User: The target is an HPr family phosphocarrier protein from Pseudomonadota: MDTLKYLRTTSIVNRRGLHARAAAKLASLASGFKVCITVSANGVSAPANSIMSLMLLAAGPGDVIQFEGKGAEAERVIPLLVALVESGFEEDHEGVNRHGCEYH

The starting antibody Fv is: VH: QVQLQQSGDDLVKPGASVKLSCKASGYTFTDYNIDWIKQRPGQGLEWIGRINPYSGRTYYNEIFKGKATLTVDISSSTAYIQLSSLSSEDSAVYFCARRARPSGSLAYWGQGTSVTVSS VL: DIQMTQSPASLSASVGETVTITCRTSGDYYADLAWYQQKQGKSPQLLVYNAKKLADGVPSRFSGSGSVTQYTLKISSLQPEDFGNYYCQHQLLNRFTFGGGTKVEIK

Predicted structure:
């Protein structure tokens, strides 16, 4: 049961964008939680736990990506998914790790 | 250090067009979108649109479709806005801005370019 | 389309007072909302993002709060440099929407 919807936006920061390996990391993280998270980019929406659907977003460098979910679990989980995106999906770490004051 | 340096102010005639520039430095230009914002004298902020320099994809506020055209020149790390069919309503300061990494909020702003449309 | 209503349009306050500015959205969700300060003749400066996180270098007397459709910027112990205009801003996907603004003037 839940009534409150949460949205958060971020941007793709790694050079390869939301490619198959990045999508697999995102889906794996999302699948670890009992909550439905919707990911949107480029006019398309996908479940966060579906690798194939995430790849269809075709999110590349600089593209805005949005997470949406309902309830206290979404409020807790969405920041973790945002952090994964902001780390460049643990690829091009140099840019992310050097910006310690970007977000809290 | 991120900087957005905008072109100098313009005085233009009604019916003409103008092209304003926003030169980016201190980061990889193709990694971040550029947003454009209009502010008429004594008025609030109005979002015009956004361009992704990597893909060239644009997103416009509906009220600026047909008025504003956003482009980039990747080789010079410069974003442009062209305003067409100018009227007195287009007299404003125009800002370019870039988001903070990685949030969507606009942390870096150019100094603004004033466009004055006069007969 | 998200509708944004910012209030009040203006307020007068003395140095040391606490003021609040409200932004209402037409959405039914906890929004990704930002607050900006703009001083006369200057570019806007980001104060708050994600509704309640302070941007770098912003004094702790600024705070953001809110839920779902109502968001508040609070300025505690108003300082002379805090007078100016304040704007809320909502983002949904690739679209920004600014509130109408609040002018904070010295009483």
């Amino acid at each position: 049961m839940d009534t409150l919807k949460y949205l958060r936006t971020t941007s793709i920061v790694n050079r390869r964008g939301l490619h198959a390996r990045a999508a697999a990391k995102l889906a794996s993280l999302a699948s670890g939680f009992k909550v439905c998270i919707t990911v949107s980019a480029n006019g398309v929406s996908a479940p966060a736990n579906s690798i194939m659907s995430l790849m269809l977003l075709a999110a590349g460098p600089g593209d805005v990506i949005q997470f949406e979910g309902k309830g206290a679990e979404a409020e807790r989980v969405i920041p973790l998914l945002v952090a994964l995106v902001e780390s460049g999906f643990e690829e091009d770490h140099e840019g992310v790790n050097r910006h310690g004051c970007e977000y809290h | 250090q991120v900087q957005l340096q905008q072109s100098g102010d313009d005085l233009v005639k009604p019916g003409a067009s103008v092209k304003l520039s926003c030169k980016a430095s201190g980061y990889t230009f193709t990694d971040y979108n550029i947003d454009w914002i209009k502010q008429r004298p004594g008025q609030g902020l109005e979002w015009i649109g956004r361009i992704n320099p990597y893909s060239g994809r644009t997103y416009y506020n509906e009220i600026f479709k047909g008025k504003a055209t956003l482009t980039v020149d990747i080789s010079s790390s410069t974003a442009y806005i062209q305003l067409s069919s100018l009227s007195s309503e287009d007299s404003a300061v125009y800002f370019c801005a870039r988001r903070a990494r990685p949030s969507g909020s606009l942390a870096y702003w150019g100094q603004g370019t004033s466009v004055t449309v006069s007969s | 389309d998200i509708q944004m209503t910012q209030s009040p349009a203006s307020l007068s306050a003395s140095v040391g007072e606490t003021v609040t500015i409200t932004c209402r959205t037409s959405g039914d969700y906890y929004a990704d909302l930002a607050w900006y300060q703009q001083k006369q003749g200057k570019s806007p400066q980001l104060l708050v993002y994600n509704a309640k996180k302070l941007a770098d270098g912003v004094p702790s007397r600024f705070s953001g709060s809110g839920s779902v459709t109502q968001y508040t910027l609070k300025i505690s112990s108003l300082q002379p440099e805090d007078f100016g205009n304040y704007y809320c801003q909502h983002q949904l996907l690739n679209r920004f929407t600014f509130g109408g603004g609040t002018k904070v003037e010295i009483k």

Where is the site?

Reply: It centres on target strands K5 to I12 and G62 to Q66, with nearby loops and helix residue E86. The light chain lies along target K5 to T9, while the heavy chain covers S11, V13 and P61 to D63. Numbering runs sequentially along each chain. All structures and outcomes here are computed, not measured.

User: Round one swaps light-chain L93Q. What happens?

Reply: The leucine rests against target Q66 and hydrogen-bonds to it through its backbone. The prediction is essentially unchanged, so the parent sequence, the best so far, stays. Glutamine keeps the bond without the packing, suggesting that this packing matters little.

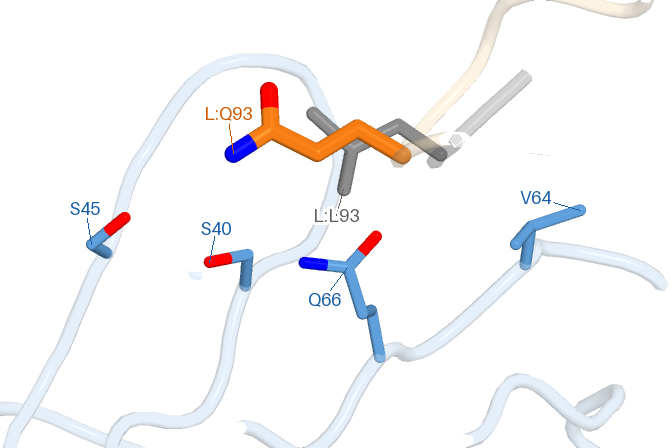
Light-chain L93Q near target V64 and Q66, with the old side chain gray, the new one orange and target residues blue. Only one of the repeated predictions is pictured each time, with dashes for its possible hydrogen bonds; the text goes by what most predictions agree on, which may be fewer bonds.

User: And heavy-chain Y32W?

Reply: The tyrosine has no stable target contact. The swap brings a predicted gain and enters the parent sequence. Tryptophan makes no stable contact either, but the pose shifts: heavy-chain R57 forms a salt bridge with target D63, and heavy-chain P102 bonds to target S11. The benefit is probably indirect.

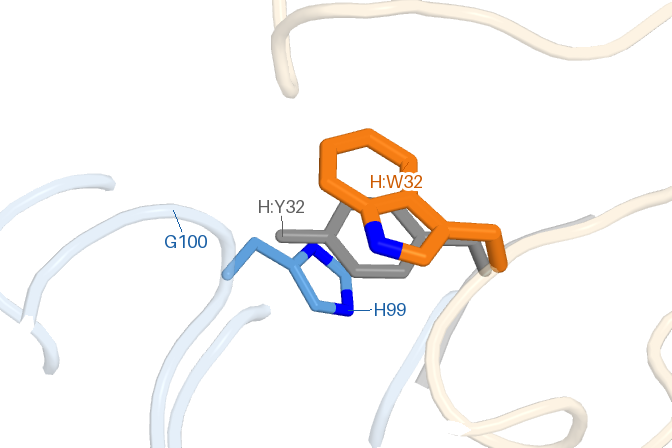
Heavy-chain Y32W with target H99 and G100.

User: What about heavy-chain D31R + light-chain Y29I?

Reply: The aspartate grazes target H99, and the tyrosine lies against target K5 and L7. Together the swaps give a predicted loss and are dropped. In a shifted pose, arginine meets the like-charged target R15, while isoleucine has no lasting contact. Either could be responsible.

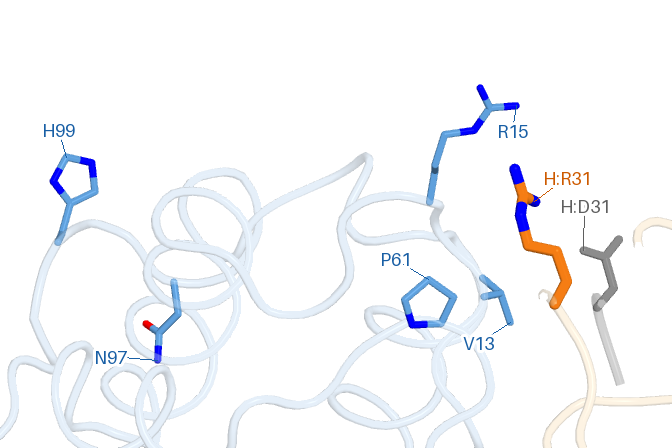
Heavy-chain D31R with target V13, R15 and H99.

User: And light-chain Y29I alone?

Reply: This removes the same ring from target K5 and L7. The predicted loss is large, so tyrosine stays. No reliable pose emerges to show new contacts, but a shorter, branched side chain may be unable to cover those two residues.

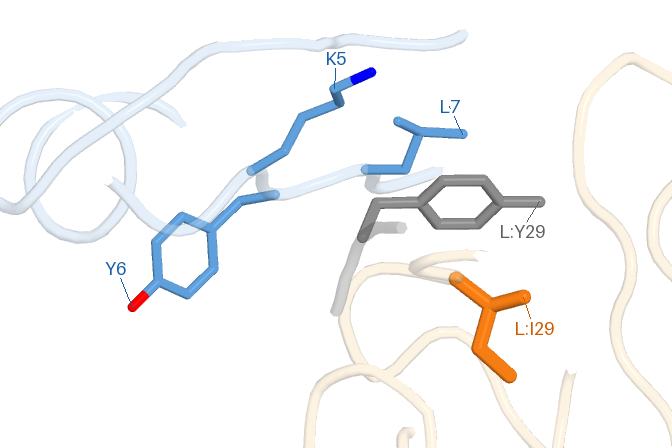
Light-chain Y29I laid onto the parent's pose, with target K5, Y6 and L7.

User: How does heavy-chain R57H + light-chain Y30A do?

Reply: The arginine bonds to target N42 and pairs with D63. The tyrosine touches target Y6, and its backbone bonds to those of K5 and L7. A predicted loss rules the pair out. Histidine only brushes target N42, whereas alanine keeps the tyrosine's contacts and adds a backbone bond to target R8. Histidine may be the cause, but neither swap is isolated.

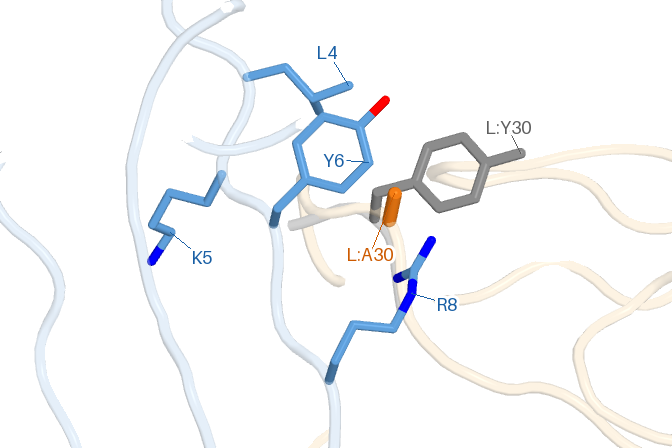
Light-chain Y30A with target K5, Y6 and R8.

User: What does heavy-chain R50D do?

Reply: The arginine just reaches target V64. Reversing its charge gives a predicted loss, and the parent sequence stands. Aspartate holds no contact, and bonds from heavy-chain N33 and P102 to target G62 and S11 disappear. Arginine may help position the neighbouring loops.

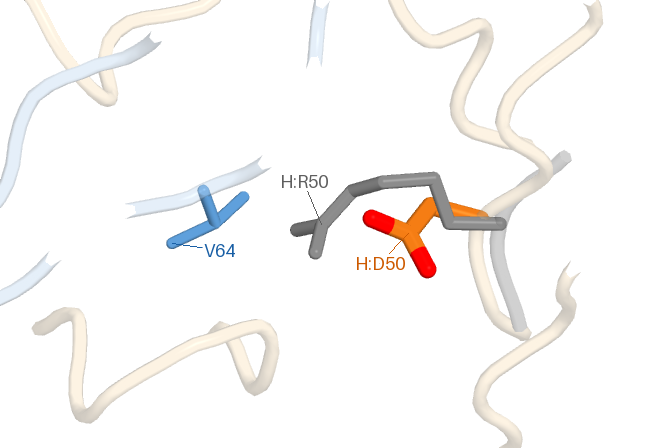
Heavy-chain R50D with target V64.

User: And heavy-chain W32F + N52S?

Reply: The tryptophan has no stable contact, while the asparagine bonds to the backbone of target P61. This round ends in a large predicted loss, and neither is kept. Phenylalanine holds no contact, serine only skims target P61, and heavy-chain P102 lets go of target S11. Serine may be too short, or the smaller ring may support the loops less well.

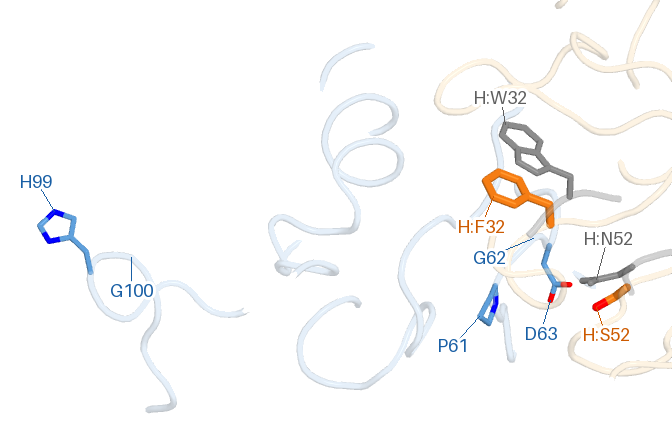
Heavy-chain W32F + N52S with target P61, G62, D63 and H99.

User: What about light-chain Y30S?

Reply: The tyrosine touches target Y6 and pairs with the backbone of K5 and L7. The prediction stays about level, so the parent sequence remains. Serine preserves both backbone bonds and adds one to target R8, suggesting that the ring is dispensable.

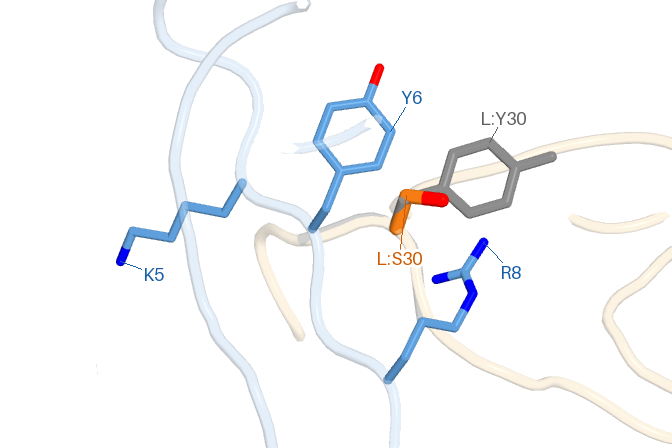
Light-chain Y30S with target K5, Y6 and R8.

User: How about heavy-chain D31R + P102K?

Reply: The aspartate grazes target H99. The proline bonds to target S11 and nestles against S11, V13 and E86. A predicted gain makes this pair part of the parent sequence.

The pose shifts, and arginine forms a salt bridge with target D92, perhaps offsetting its closeness to target R15. Lysine hardly reaches target E86, but heavy-chain W32 now meets target V13 and heavy-chain R99 bonds to target T10. Heavy-chain R57 loses its salt bridge, and heavy-chain S103 its bond to target E86. Neither swap can take sole credit.

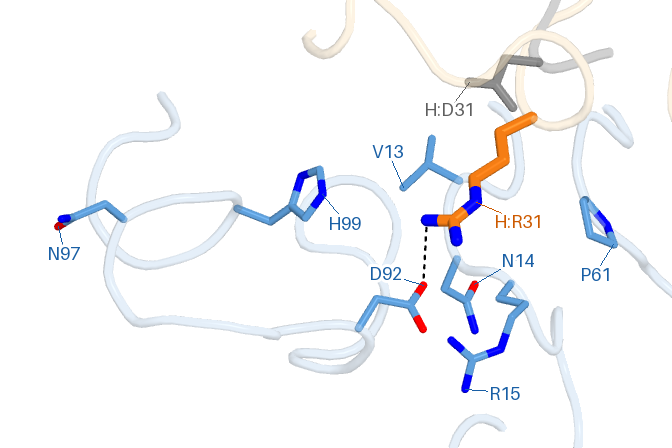
Heavy-chain D31R with target V13, N14, R15 and D92.

User: What does light-chain Y29I do in this parent sequence?

Reply: The tyrosine still covers target K5 and L7. Again there is a large predicted loss, with no dependable pose, and the swap is discarded. The need for this side chain seems to persist across both poses.

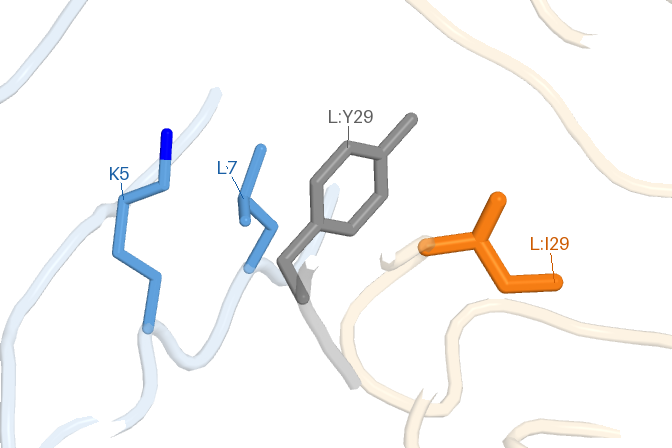
Light-chain Y29I laid onto the parent's pose, with target K5 and L7.

User: And light-chain Y30S here?

Reply: The tyrosine now touches target L4 and Y6, with a backbone bond to K5. Little changes in the prediction, and tyrosine stays. Serine touches target Y6 and pairs with K5 and L7, again pointing to a backbone role.

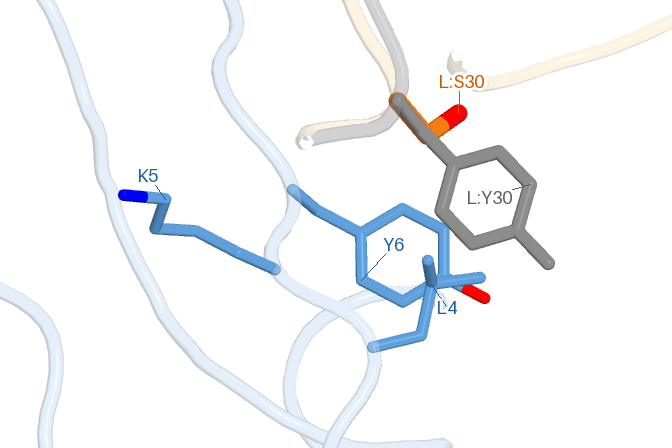
Light-chain Y30S with target L4, K5 and Y6.

User: What happens with heavy-chain G104L?

Reply: The glycine makes only glancing contact with target T9. A large predicted loss leaves the parent sequence as it is. Leucine presses against target T9 and T10, but heavy-chain R99 loses packing against target T10 and S11, as does heavy-chain R31 against target R15. The added bulk probably displaces its neighbours.

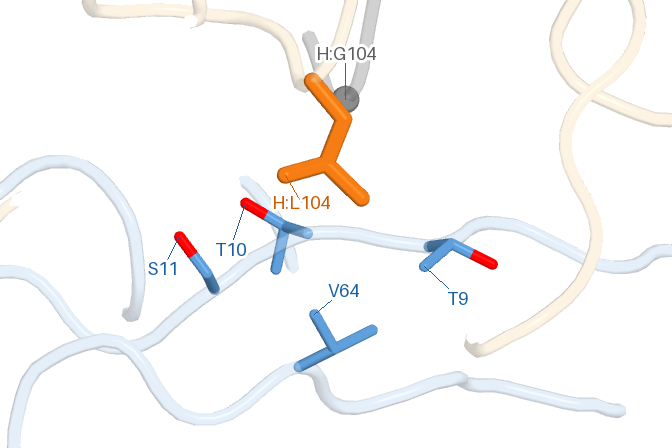
Heavy-chain G104L with target T9, T10 and S11.

User: And heavy-chain S103G?

Reply: The serine only brushes target E86. This swap yields a predicted gain and is carried forward. The glycine backbone bonds to target E86, heavy-chain R57 regains its salt bridge to target D63, and light-chain A31 bonds to target R8. Glycine's flexibility may let the loop settle more closely.

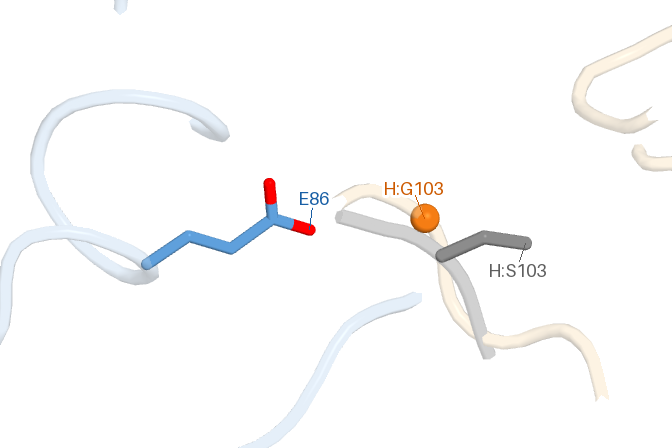
Heavy-chain S103G with target E86.

User: How does heavy-chain R57K fare?

Reply: The arginine bonds to target N42 and pairs with D63. The result is a predicted near tie, and arginine stays. Lysine holds neither contact, so they appear dispensable in this parent sequence, and their absence may not explain the earlier round with histidine.

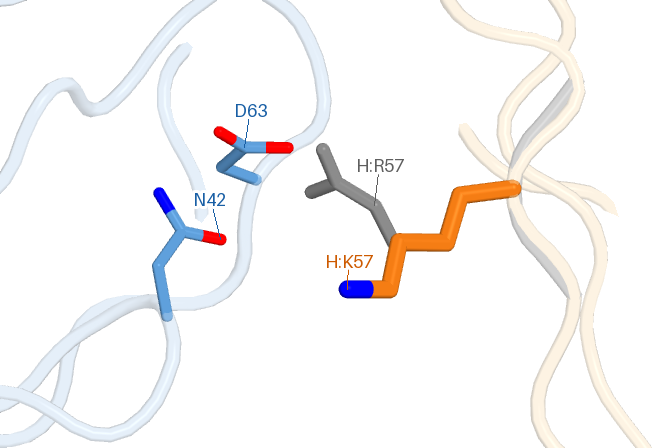
Heavy-chain R57K with target N42 and D63.

User: What about light-chain D32E?

Reply: The aspartate sits against target R8 and bonds to the backbone of T9. Lengthening it causes a predicted loss, so it stays. Glutamate adds contacts with target T9, but light-chain A31 and N50 lose their backbone bonds to target R8. The extra carbon may upset the spacing there.

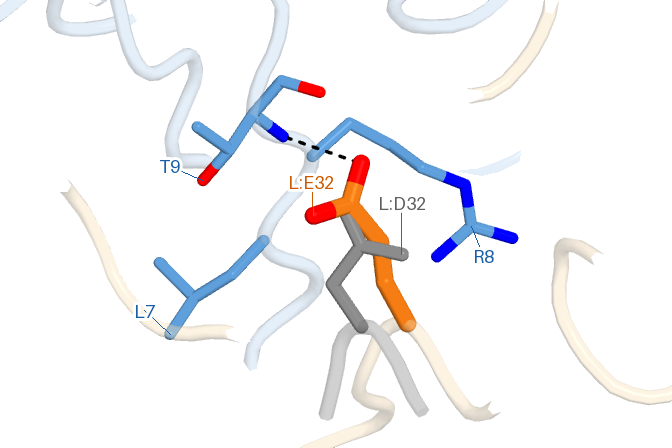
Light-chain D32E with target L7, R8 and T9.

User: And light-chain Y30I?

Reply: The tyrosine touches target L4 and Y6 and pairs with the backbone of K5 and L7. The prediction holds about steady, and the swap is not adopted. Isoleucine retains both bonds and the target Y6 contact, consistent with the backbone doing the work.

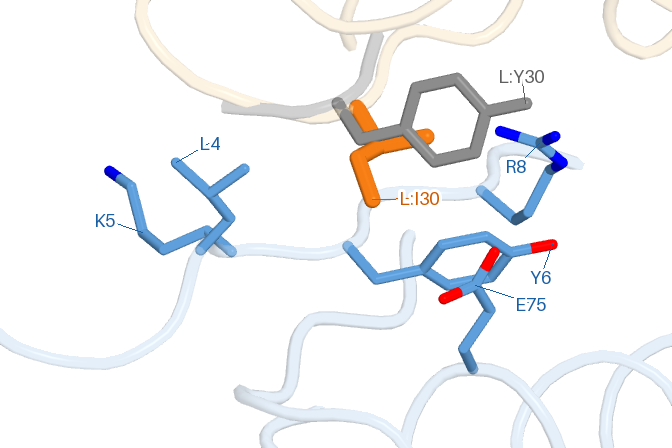
Light-chain Y30I with target L4, K5 and Y6.

User: Which design is best overall?

Reply: Heavy-chain D31R + Y32W + P102K + S103G, with the light chain unchanged, shows a large predicted gain over the start and a confidently modelled interface. Its sequence is: VH: QVQLQQSGDDLVKPGASVKLSCKASGYTFTRWNIDWIKQRPGQGLEWIGRINPYSGRTYYNEIFKGKATLTVDISSSTAYIQLSSLSSEDSAVYFCARRARKGGSLAYWGQGTSVTVSS VL: DIQMTQSPASLSASVGETVTITCRTSGDYYADLAWYQQKQGKSPQLLVYNAKKLADGVPSRFSGSGSVTQYTLKISSLQPEDFGNYYCQHQLLNRFTFGGGTKVEIK

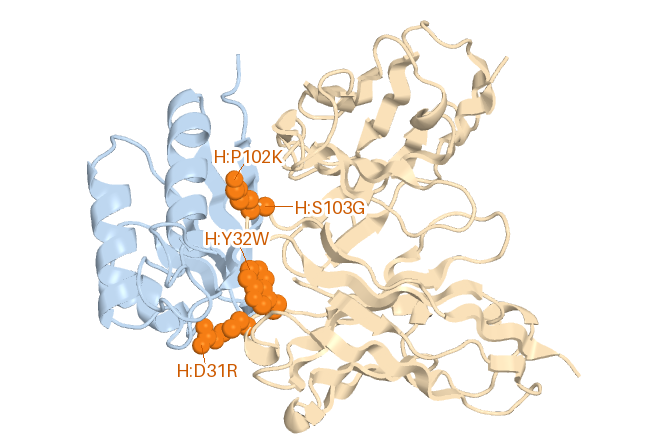
The whole final complex, with the target pale blue, the binder pale orange and side chains that differ from the start as orange spheres.

User: What does this target want from a binder?

Reply: Along target K5 to T9, the predictions favor an aromatic tyrosine at light-chain 29, backbone pairing at light-chain 30 and a short acid at light-chain 32. Light-chain 30 accepts serine or isoleucine, light-chain 93 glutamine, and heavy-chain 57 lysine.

In the heavy chain, they favor tryptophan at 32, arginine at 50, glycines at 103 and 104, and R31 together with K102, the arginine reaching target D92. Polar heavy-chain N33 and N52 hold target P61 to D63, while heavy-chain R99 links target T10, S11 and E86.

They disfavor isoleucine at light-chain 29, a longer acid at light-chain 32, aspartate at heavy-chain 50, bulk at heavy-chain 104, and shrinking heavy-chain 32 and 52 together. Added contacts seem to offer little when they disturb the fit along target R8 to S11.